Nanobody against the CRISPR-associated endoribonuclease Cas2: working notes on a helical site

The target is a Cas2 protein from Euryarchaeota, and the binder is a nanobody, which reaches it mainly through three loops, CDR1, CDR2 and CDR3. The chemical problem is a mixed surface. Greasy and aromatic side chains lie on the target's helices beside acids, a base and amides, so a binder has to bury the first group while answering the charges of the second. Every structure here is a computed model, and every gain or loss in binding is a model's estimate, not a laboratory measurement.

Target sequence: MPSKFVLIAYDITDNSLRNRLVDVLFYFNLQRVQYSVFLGYISETHLNHMVEQIYDDFEHEDVKILIVEICKGCFKNIRSINYDIPKEERKHLVV

Starting nanobody sequence: DVQLVESGGGLVQPGGSLRLSCAASESIFSSGLIAWYRQGPGEQRELVAVIFSNGRTDYADSVKGRFTISRDNAKNMVYLLMSNLRPEDTAVYYCNRASQEPWGQGTQVTVSS

Computed backbone of the complex, before any changes:
Amino acid sequence: MPSKFVLIAYDITDNSLRNRLVDVLFYFNLQRVQYSVFLGYISETHLNHMVEQIYDDFEHEDVKILIVEICKGCFKNIRSINYDIPKEERKHLVV
Amino acid sequence: DVQLVESGGGLVQPGGSLRLSCAASESIFSSGLIAWYRQGPGEQRELVAVIFSNGRTDYADSVKGRFTISRDNAKNMVYLLMSNLRPEDTAVYYCNRASQEPWGQGTQVTVSS
Repeated sequence: MPSKFVLIAYDITDNSLRNRLVDVLFYFNLQRVQYSVFLGYISETHLNHMVEQIYDDFEHEDVKILIVEICKGCFKNIRSINYDIPKEERKHLVV
Repeated sequence: DVQLVESGGGLVQPGGSLRLSCAASESIFSSGLIAWYRQGPGEQRELVAVIFSNGRTDYADSVKGRFTISRDNAKNMVYLLMSNLRPEDTAVYYCNRASQEPWGQGTQVTVSS
């Protein structure tokens, strides 16, 4: 299955809930590009697992989480100021 | 905020068992997961097992069926029960949140006859 490029943004003020999400995003090898914004490559299988875990953890919490899949054509048009966007998929430590 | 301290390593014969412990600070509930990693001599650190905040677990193929990760929230502990140990399981074992610095000192497991 082809890899996806995803962006995760959230608004979570509670430290415990925020840390719970952040750990999951790091586990799935996403890069933190702003305090509340992660992005990176993820296989479709791992994306499904990550989304399921996020849903299990947060569906009943008073938090806001946005998950955006970015198509390959749209990816070429991403513009950034003062940080590097990952351009190539890399291996990661996920089981 | 979360500090993780590994213990329980030692010398064991092939086929033996050990239980490693990961003692976490009082902020363990702020962690989305705790995972065990290991690093053998001259090797890169590799993921062994993970337990998520909801109790879901996953394992590296090399240890499936032999290792069991578990957690005790009341004691702020995560355990790795290692059974049917093989010489290739020899490594320093570390617990960590998602491969994030800082790493602990680890606990040495040596499987040798």

Residues are numbered sequentially along each chain. On the target, Y27 and F26 offer aromatic surface, D23, D56 and D57 are acidic, R20 is basic, and Q53 is polar. In the starting model, binder L33, L47, V50, F52 and A98 pack on target Y27. Binder R97 forms a salt bridge with target D23, which also receives hydrogen bonds from the backbone of binder G32 and from binder Q100. Binder S53 and N54, in CDR2, hydrogen-bond to target D57 and Q53.

The first mutant carries V50Y/Q100F. Binder V50, in CDR2, packs on target Y27; Q100, in CDR3, hydrogen-bonds to target D23 and packs on F26. V50Y/Q100F is likely a setback, and the predicted loss is large. The model settles on no reliable placement, so new contacts cannot be read. A plausible reason is that phenylalanine cannot replace the polar link from Q100 to D23. The start remains the best design so far.

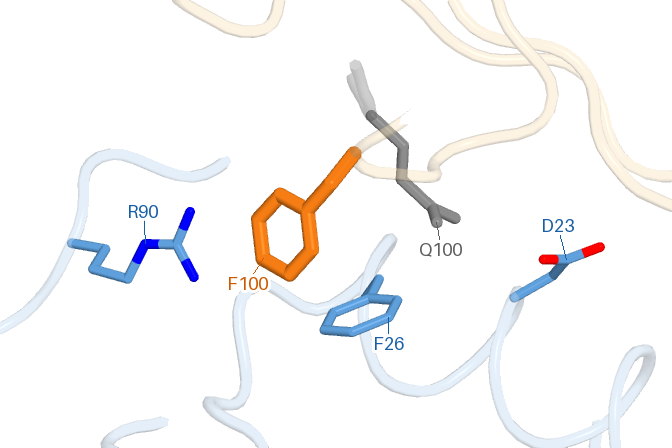
Close-up of Q100F, old side chain gray and new one orange, with target residues D23, F26 and R90 in blue. Throughout, dashed lines are the polar contacts of just the one model drawn; the text counts only contacts that most of the models share.

The next mutant has S31K/S53D. Binder S31, in CDR1, lies at the edge of target R20 and D23, while S53 packs on R20 and hydrogen-bonds to D57. The binder bearing S31K/S53D is predicted to engage the target far less tightly than the best design so far, which is kept. Its pose is too uncertain to assign contacts. Aspartate at 53 probably meets repulsion from target D57, an acid like itself.

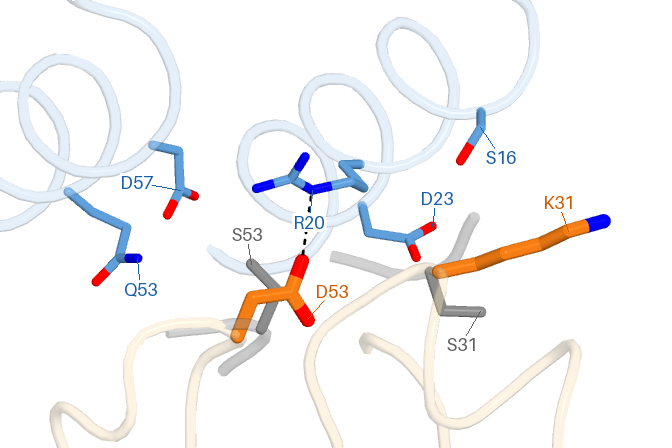
Close-up of S31K and S53D, with target residues S16, R20, D23, Q53 and D57.

F29L/A98G comes next. Binder F29, in CDR1, makes only marginal contact with target R20, and A98, in CDR3, packs on F26 and Y27. With F29L/A98G, the predicted association of this binder with the target improves clearly. The backbone of L29 now hydrogen-bonds to R20, L33 also packs on target V24, and G98 keeps only light contact with D23, F26 and Y27. Perhaps the smaller residue at 98 lets the surfaces sit closer, though the two replacements are not separated. This mutant becomes the best design so far.

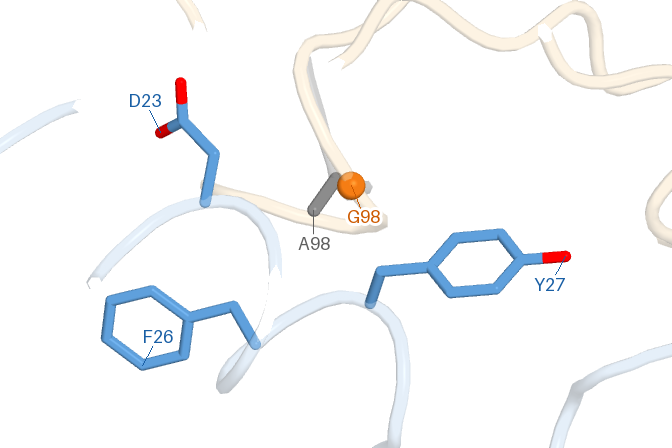
Close-up of A98G, with target residues D23, F26 and Y27.

On that background, S31Q/G98L is tried. Binder S31 still touches target R20 and D23 lightly, and G98 has its light contacts with D23, F26 and Y27. When introduced into this binder, S31Q/G98L is predicted to impair binding to the target severely. L98 packs on Y27, N54 reaches D56 and D58 hydrogen-bonds to Y27, but the hydrogen bonds from G32 and Q100 to D23 disappear, as does the packing of L33 on V24. The bulk of leucine at 98 may push the polar contacts out of place. The best design so far is unchanged.

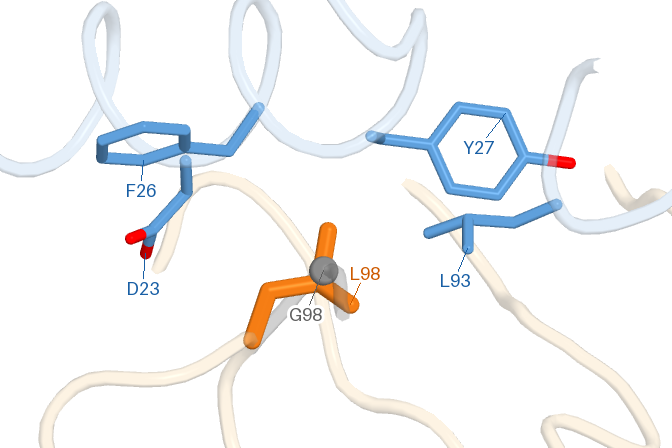
Close-up of G98L, with target residues D23, F26, Y27 and L93.

The following mutant combines S30G/G32L/N54D/R97E. Binder S30 packs on target S16, the backbone of G32 hydrogen-bonds to D23, N54 hydrogen-bonds to Q53, and R97 forms the salt bridge with D23. Predicted affinity of the binder for the target following S30G/G32L/N54D/R97E, with the best design so far as reference, decreases greatly. No trustworthy arrangement emerges. R97E probably hurts by setting an acid against D23 where a base had been. The replacements are dropped.

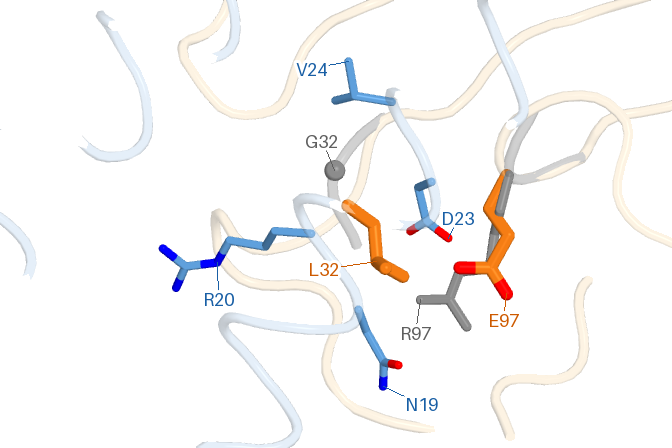
Close-up of G32L and R97E, the mutant laid onto the earlier design's pose, with target residues N19, R20, D23 and V24.

L33Y/V50T/F52H/D58G changes much of the packing surface at once. Binder L33 packs on target D23, V24 and Y27; V50 packs on Y27; F52 packs on Y27, F28 and Q53; D58 packs on V95. L33Y/V50T/F52H/D58G is likely a setback, again a large one by prediction. The modelled interface is not defined well enough to describe. The likely cost is greasy surface over Y27, since threonine and histidine are more polar than the residues they replace. The best design so far stays in place.

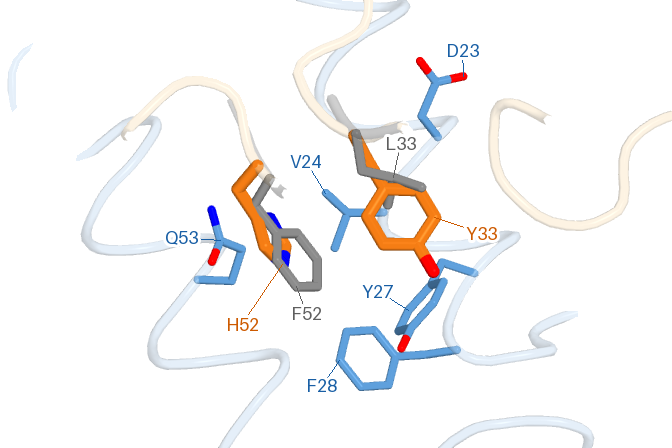
Close-up of L33Y and F52H, the mutant laid onto the earlier design's pose, with target residues D23, V24, Y27, F28 and Q53.

Next is L29Q/S31R/L33N/N54R. Binder L29 offers its backbone hydrogen bond to target R20, S31 grazes R20 and D23, L33 packs on D23, V24 and Y27, and N54 hydrogen-bonds to Q53. The binder bearing L29Q/S31R/L33N/N54R is predicted to engage the target much less tightly than the best design so far, which is retained. The model cannot fix the complex with confidence. Polar asparagine is a poor substitute for leucine against V24 and Y27, which may explain part of the loss.

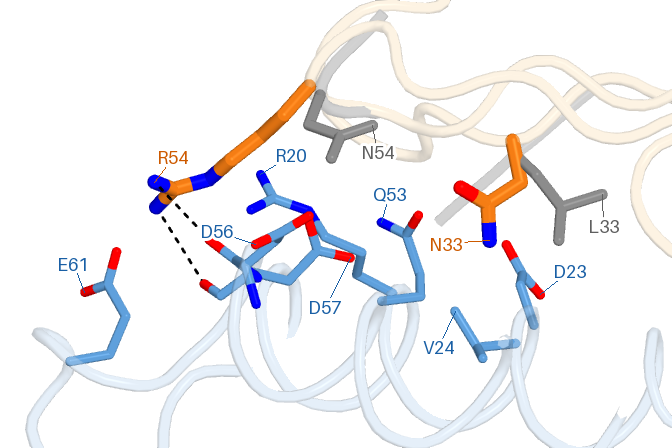
Close-up of L33N and N54R, with target residues R20, D23, V24, Q53, D56, D57 and E61.

F52L/G98L is a smaller change. Binder F52 packs on target Y27, F28 and Q53, and G98 lies lightly against D23, F26 and Y27. With F52L/G98L, the predicted association of this binder with the target deteriorates badly. Where the new side chains settle remains unclear. Leucine is greasy but not aromatic, so it may pack less well against Y27; G98L is present too, and the two effects cannot be divided. Neither replacement is kept.

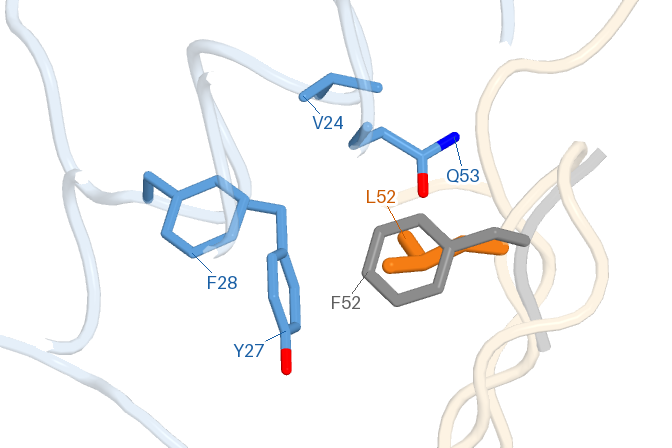
Close-up of F52L, with target residues V24, Y27, F28 and Q53.

L29D/S53Y returns to the polar edge. The backbone of binder L29 hydrogen-bonds to target R20, and S53 hydrogen-bonds to D57. When introduced into this binder, L29D/S53Y is predicted to improve binding to the target, a clear gain. D29 keeps the backbone hydrogen bond, while Y53 hydrogen-bonds to R20 and packs on both R20 and D57; F52 no longer packs on F28. The larger, aromatic yet polar tyrosine plausibly covers more of this edge than serine did, although L29D may also contribute. Both replacements are carried forward.

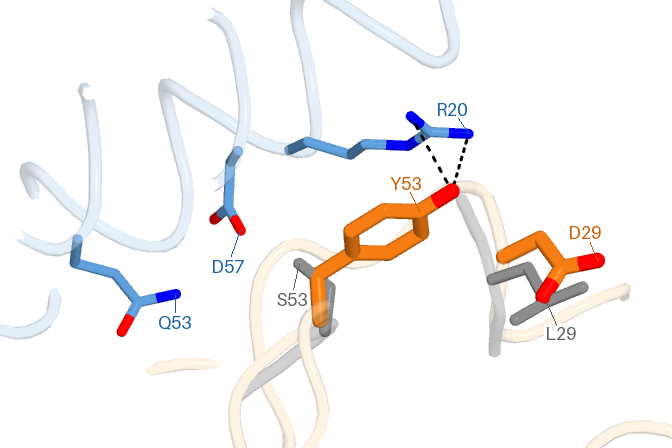
Close-up of L29D and S53Y, with target residues R20, Q53 and D57.

S31E/Y59I follows. Binder S31 has only slight contact with target R20 and D23, and Y59, in CDR2, just reaches V95. Predicted affinity of the binder for the target following S31E/Y59I, with the best design so far as reference, falls by a large margin. E31 sits near D23, I59 holds no stable contact, and the backbone hydrogen bond from D29 to R20 is gone. Repulsion between the two acids, E31 and D23, is the simplest explanation. The previous mutant stays the best design so far.

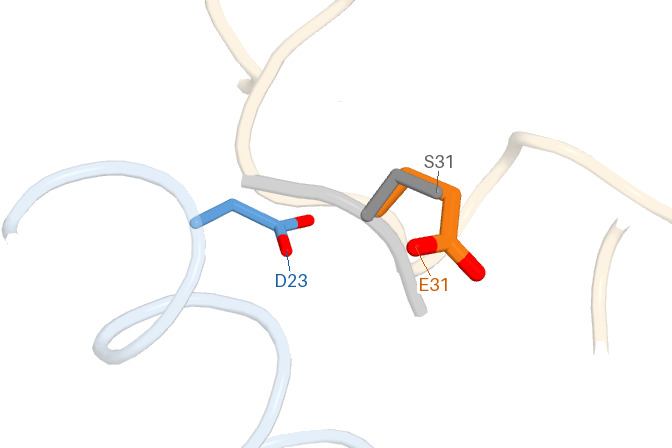
Close-up of S31E, with target residue D23.

S30G/G32F alters neighbors in CDR1. Binder S30 packs on target S16, and the backbone of G32 hydrogen-bonds to D23. S30G/G32F is likely a setback, with a large predicted loss. Neither new residue keeps a lasting contact, and the hydrogen bond from D29 to R20 is also lost. A bulky phenylalanine in place of glycine probably does not fit so close to the target. The mutant is set aside.

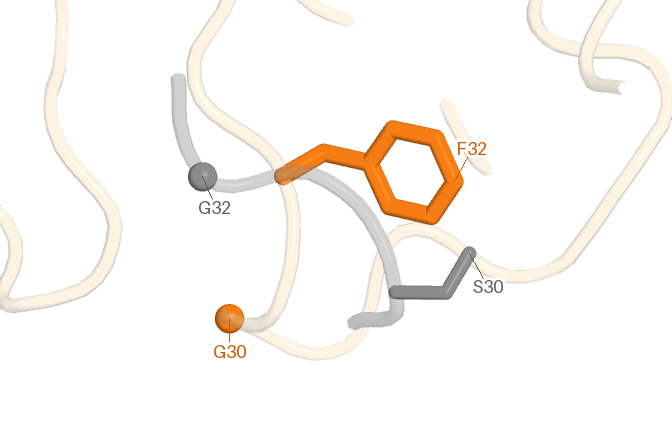
Close-up of S30G and G32F, the old binder laid onto the new pose, with no target residue close enough to be drawn.

S31R/R56K/R97N/S99N redistributes charge. Binder S31 barely meets target R20 and D23; R56, in CDR2, hydrogen-bonds to Q53 and forms a salt bridge with D56; R97 forms one with D23; S99, in CDR3, has no stable contact. The binder bearing S31R/R56K/R97N/S99N is predicted to engage the target more tightly than the best design so far, a clear improvement. R31 now forms the salt bridge with D23, N99 hydrogen-bonds to N29, and K56 and N97 touch Q53 and D23 only lightly. D29 loses its backbone hydrogen bond. Opposite charge at 31 plausibly takes over the role of R97, but the replacements are not tested apart. All four are kept.

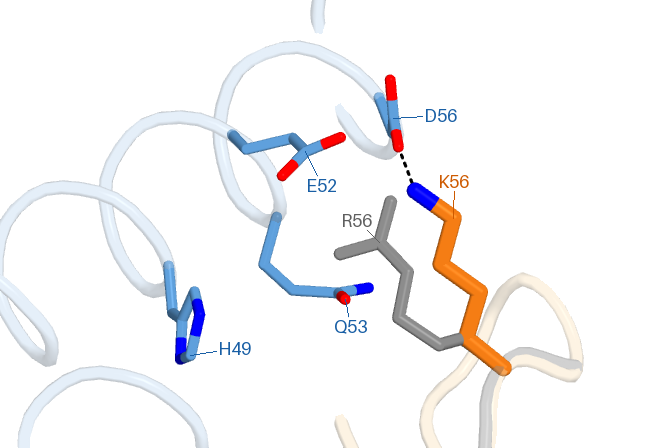
Close-up of R56K, with target residues H49, E52, Q53 and D56.

The next mutant bears S30I/R31K/Y53D/Q100Y. Binder S30 packs on target S16, R31 forms the salt bridge with D23, Y53 hydrogen-bonds to R20 and packs on R20 and D57, and Q100 hydrogen-bonds to D23 and packs on F26. With S30I/R31K/Y53D/Q100Y, the predicted association of this binder with the target deteriorates sharply. The model offers no dependable contacts. As with the earlier S53D, an acid facing D57 is a likely liability. The best design so far is unaltered.

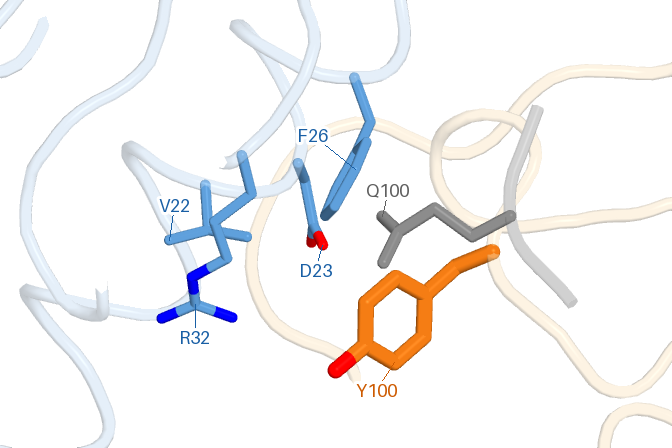
Close-up of Q100Y, the mutant laid onto the earlier design's pose, with target residues V22, D23, F26 and R32.

G32P/G98M replaces two glycines. The backbone of binder G32 hydrogen-bonds to target D23, and G98 now makes a backbone-to-backbone hydrogen bond with Y27. When introduced into this binder, G32P/G98M is predicted to impair binding to the target strongly. The resulting geometry is left unresolved. Both positions work through their backbones, and the added side chains may keep those backbones from coming close. The glycines remain.

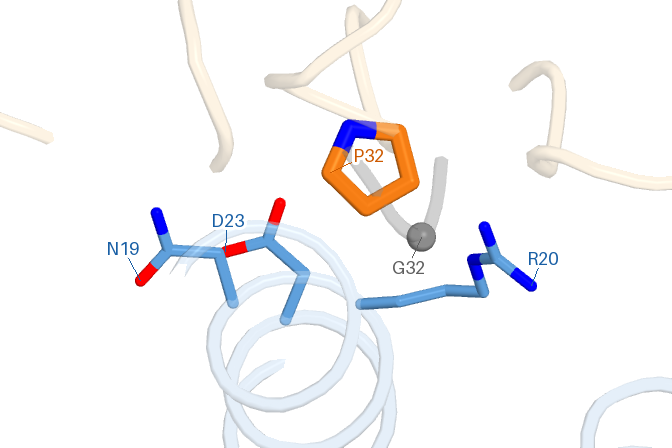
Close-up of G32P, with target residues N19, R20 and D23.

S30F/Y53N/K56R/G98L is next. Binder S30 packs on target S16, Y53 hydrogen-bonds to R20 and packs on R20 and D57, K56 makes slight contact with Q53, and G98 pairs with the backbone of Y27. Predicted affinity of the binder for the target following S30F/Y53N/K56R/G98L, with the best design so far as reference, decreases greatly. F30 still packs on S16, N53 packs only on R20, R56 forms salt bridges with E52 and D56 and a hydrogen bond to Q53, and L98 packs on D23, F26 and Y27. D29 and D58 gain hydrogen bonds to R20 and Y27, but N99 loses its bond to N29, L33 leaves V24 and L47 leaves Y27. Leucine's bulk at 98 may again displace its neighbors. The mutant is not adopted.

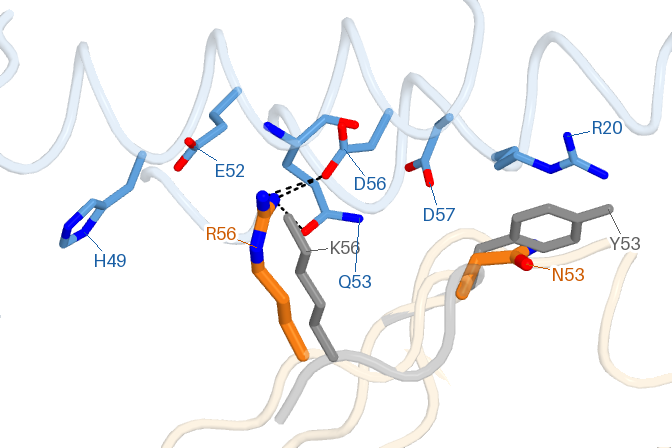
Close-up of Y53N and K56R, with target residues R20, H49, E52, Q53, D56 and D57.

A35V/V50I/Y53Q/K56R follows. Binder A35, in CDR1, lightly touches target Y27, V50 packs on Y27, Y53 contacts R20 and D57, and K56 brushes Q53. A35V/V50I/Y53Q/K56R is likely a setback, with a large predicted loss. V35 and I50 pack on Y27, Q53 packs on R20 alone, and R56 bonds to target Q53 and D56. Gone are the packing of F52 on Y27 and the hydrogen bonds of N54 and N99. Glutamine lacks tyrosine's aromatic ring, a possible reason for the weaker hold at this edge. The best design so far continues unchanged.

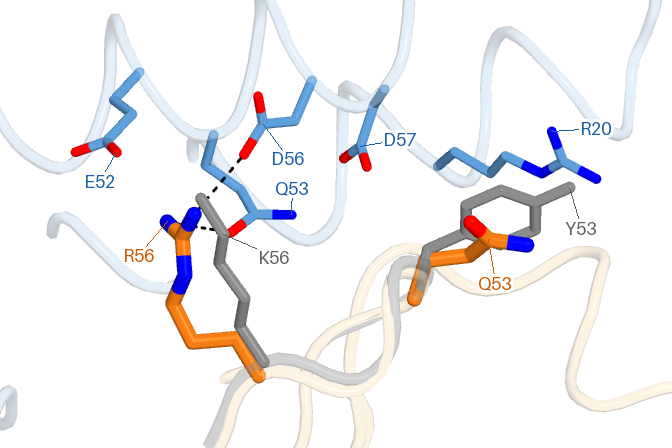
Close-up of Y53Q and K56R, with target residues R20, E52, Q53, D56 and D57.

The last mutant has F52S/N99D. Binder F52 packs on target Y27 and Q53, and N99 hydrogen-bonds to N29. The binder bearing F52S/N99D is predicted to engage the target far less tightly than the best design so far. No firm set of new contacts can be given. Small, polar serine probably leaves Y27 poorly covered; the share due to N99D is unknown.

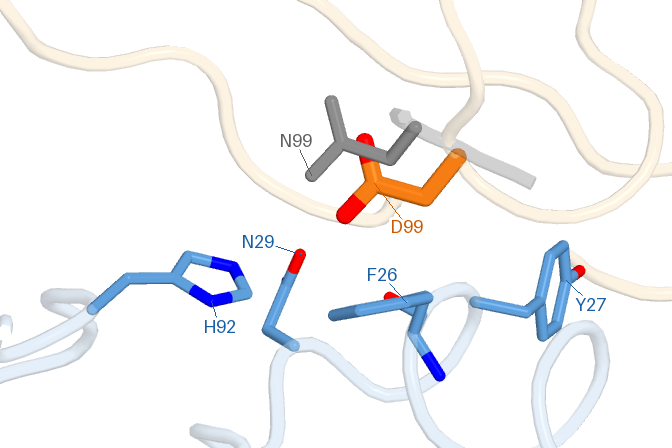
Close-up of N99D, with target residues F26, Y27, N29 and H92.

The overall best is therefore the mutant that gained S31R/R56K/R97N/S99N on top of the earlier F29L/A98G and L29D/S53Y. Its predicted advantage over the start is large.

Final nanobody sequence: DVQLVESGGGLVQPGGSLRLSCAASESIDSRGLIAWYRQGPGEQRELVAVIFYNGKTDYADSVKGRFTISRDNAKNMVYLLMSNLRPEDTAVYYCNNGNQEPWGQGTQVTVSS

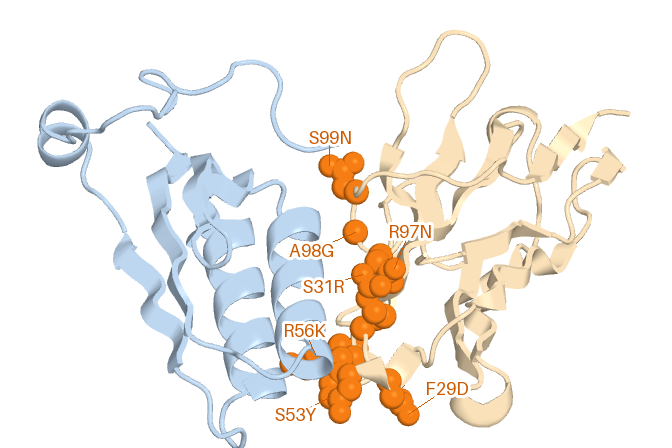
The whole final complex, target pale blue and binder pale orange, with side chains that differ from the start as orange spheres.

What the predictions favor is a greasy center with a polar rim. Target Y27 is the center, and binder L33, L47, V50 and F52 cover it. Phenylalanine at 52 looks especially valuable: histidine, leucine and serine all accompany large losses, though always beside other changes. Keeping L33 and V50 is likewise the safer choice, as every mutant that alters them falls back.

Target D23 favors a positive partner and polar contacts. Arginine serves at binder 31 in the final design, as it did at 97 in the start, while glutamate at either position accompanies a large loss. Q100 adds a hydrogen bond that phenylalanine or tyrosine would not be expected to reproduce in full. At 53, tyrosine suits the edge formed by target R20 and D57; aspartate, asparagine and glutamine all appear in weaker mutants, and aspartate risks repulsion from D57. N54 and N99 supply useful hydrogen bonds to target Q53 and N29.

Binder positions 32 and 98 should stay small. Glycine at both lets the backbone meet target D23 and Y27, and every larger replacement tried on the improved backgrounds coincides with a large loss. The choice between lysine and arginine at 56 stays open: arginine makes more contacts in the model, yet it appears in weaker mutants alongside other changes. More contacts alone, then, do not mark a better design here; the predictions favor those that leave the central packing and the polar rim intact together.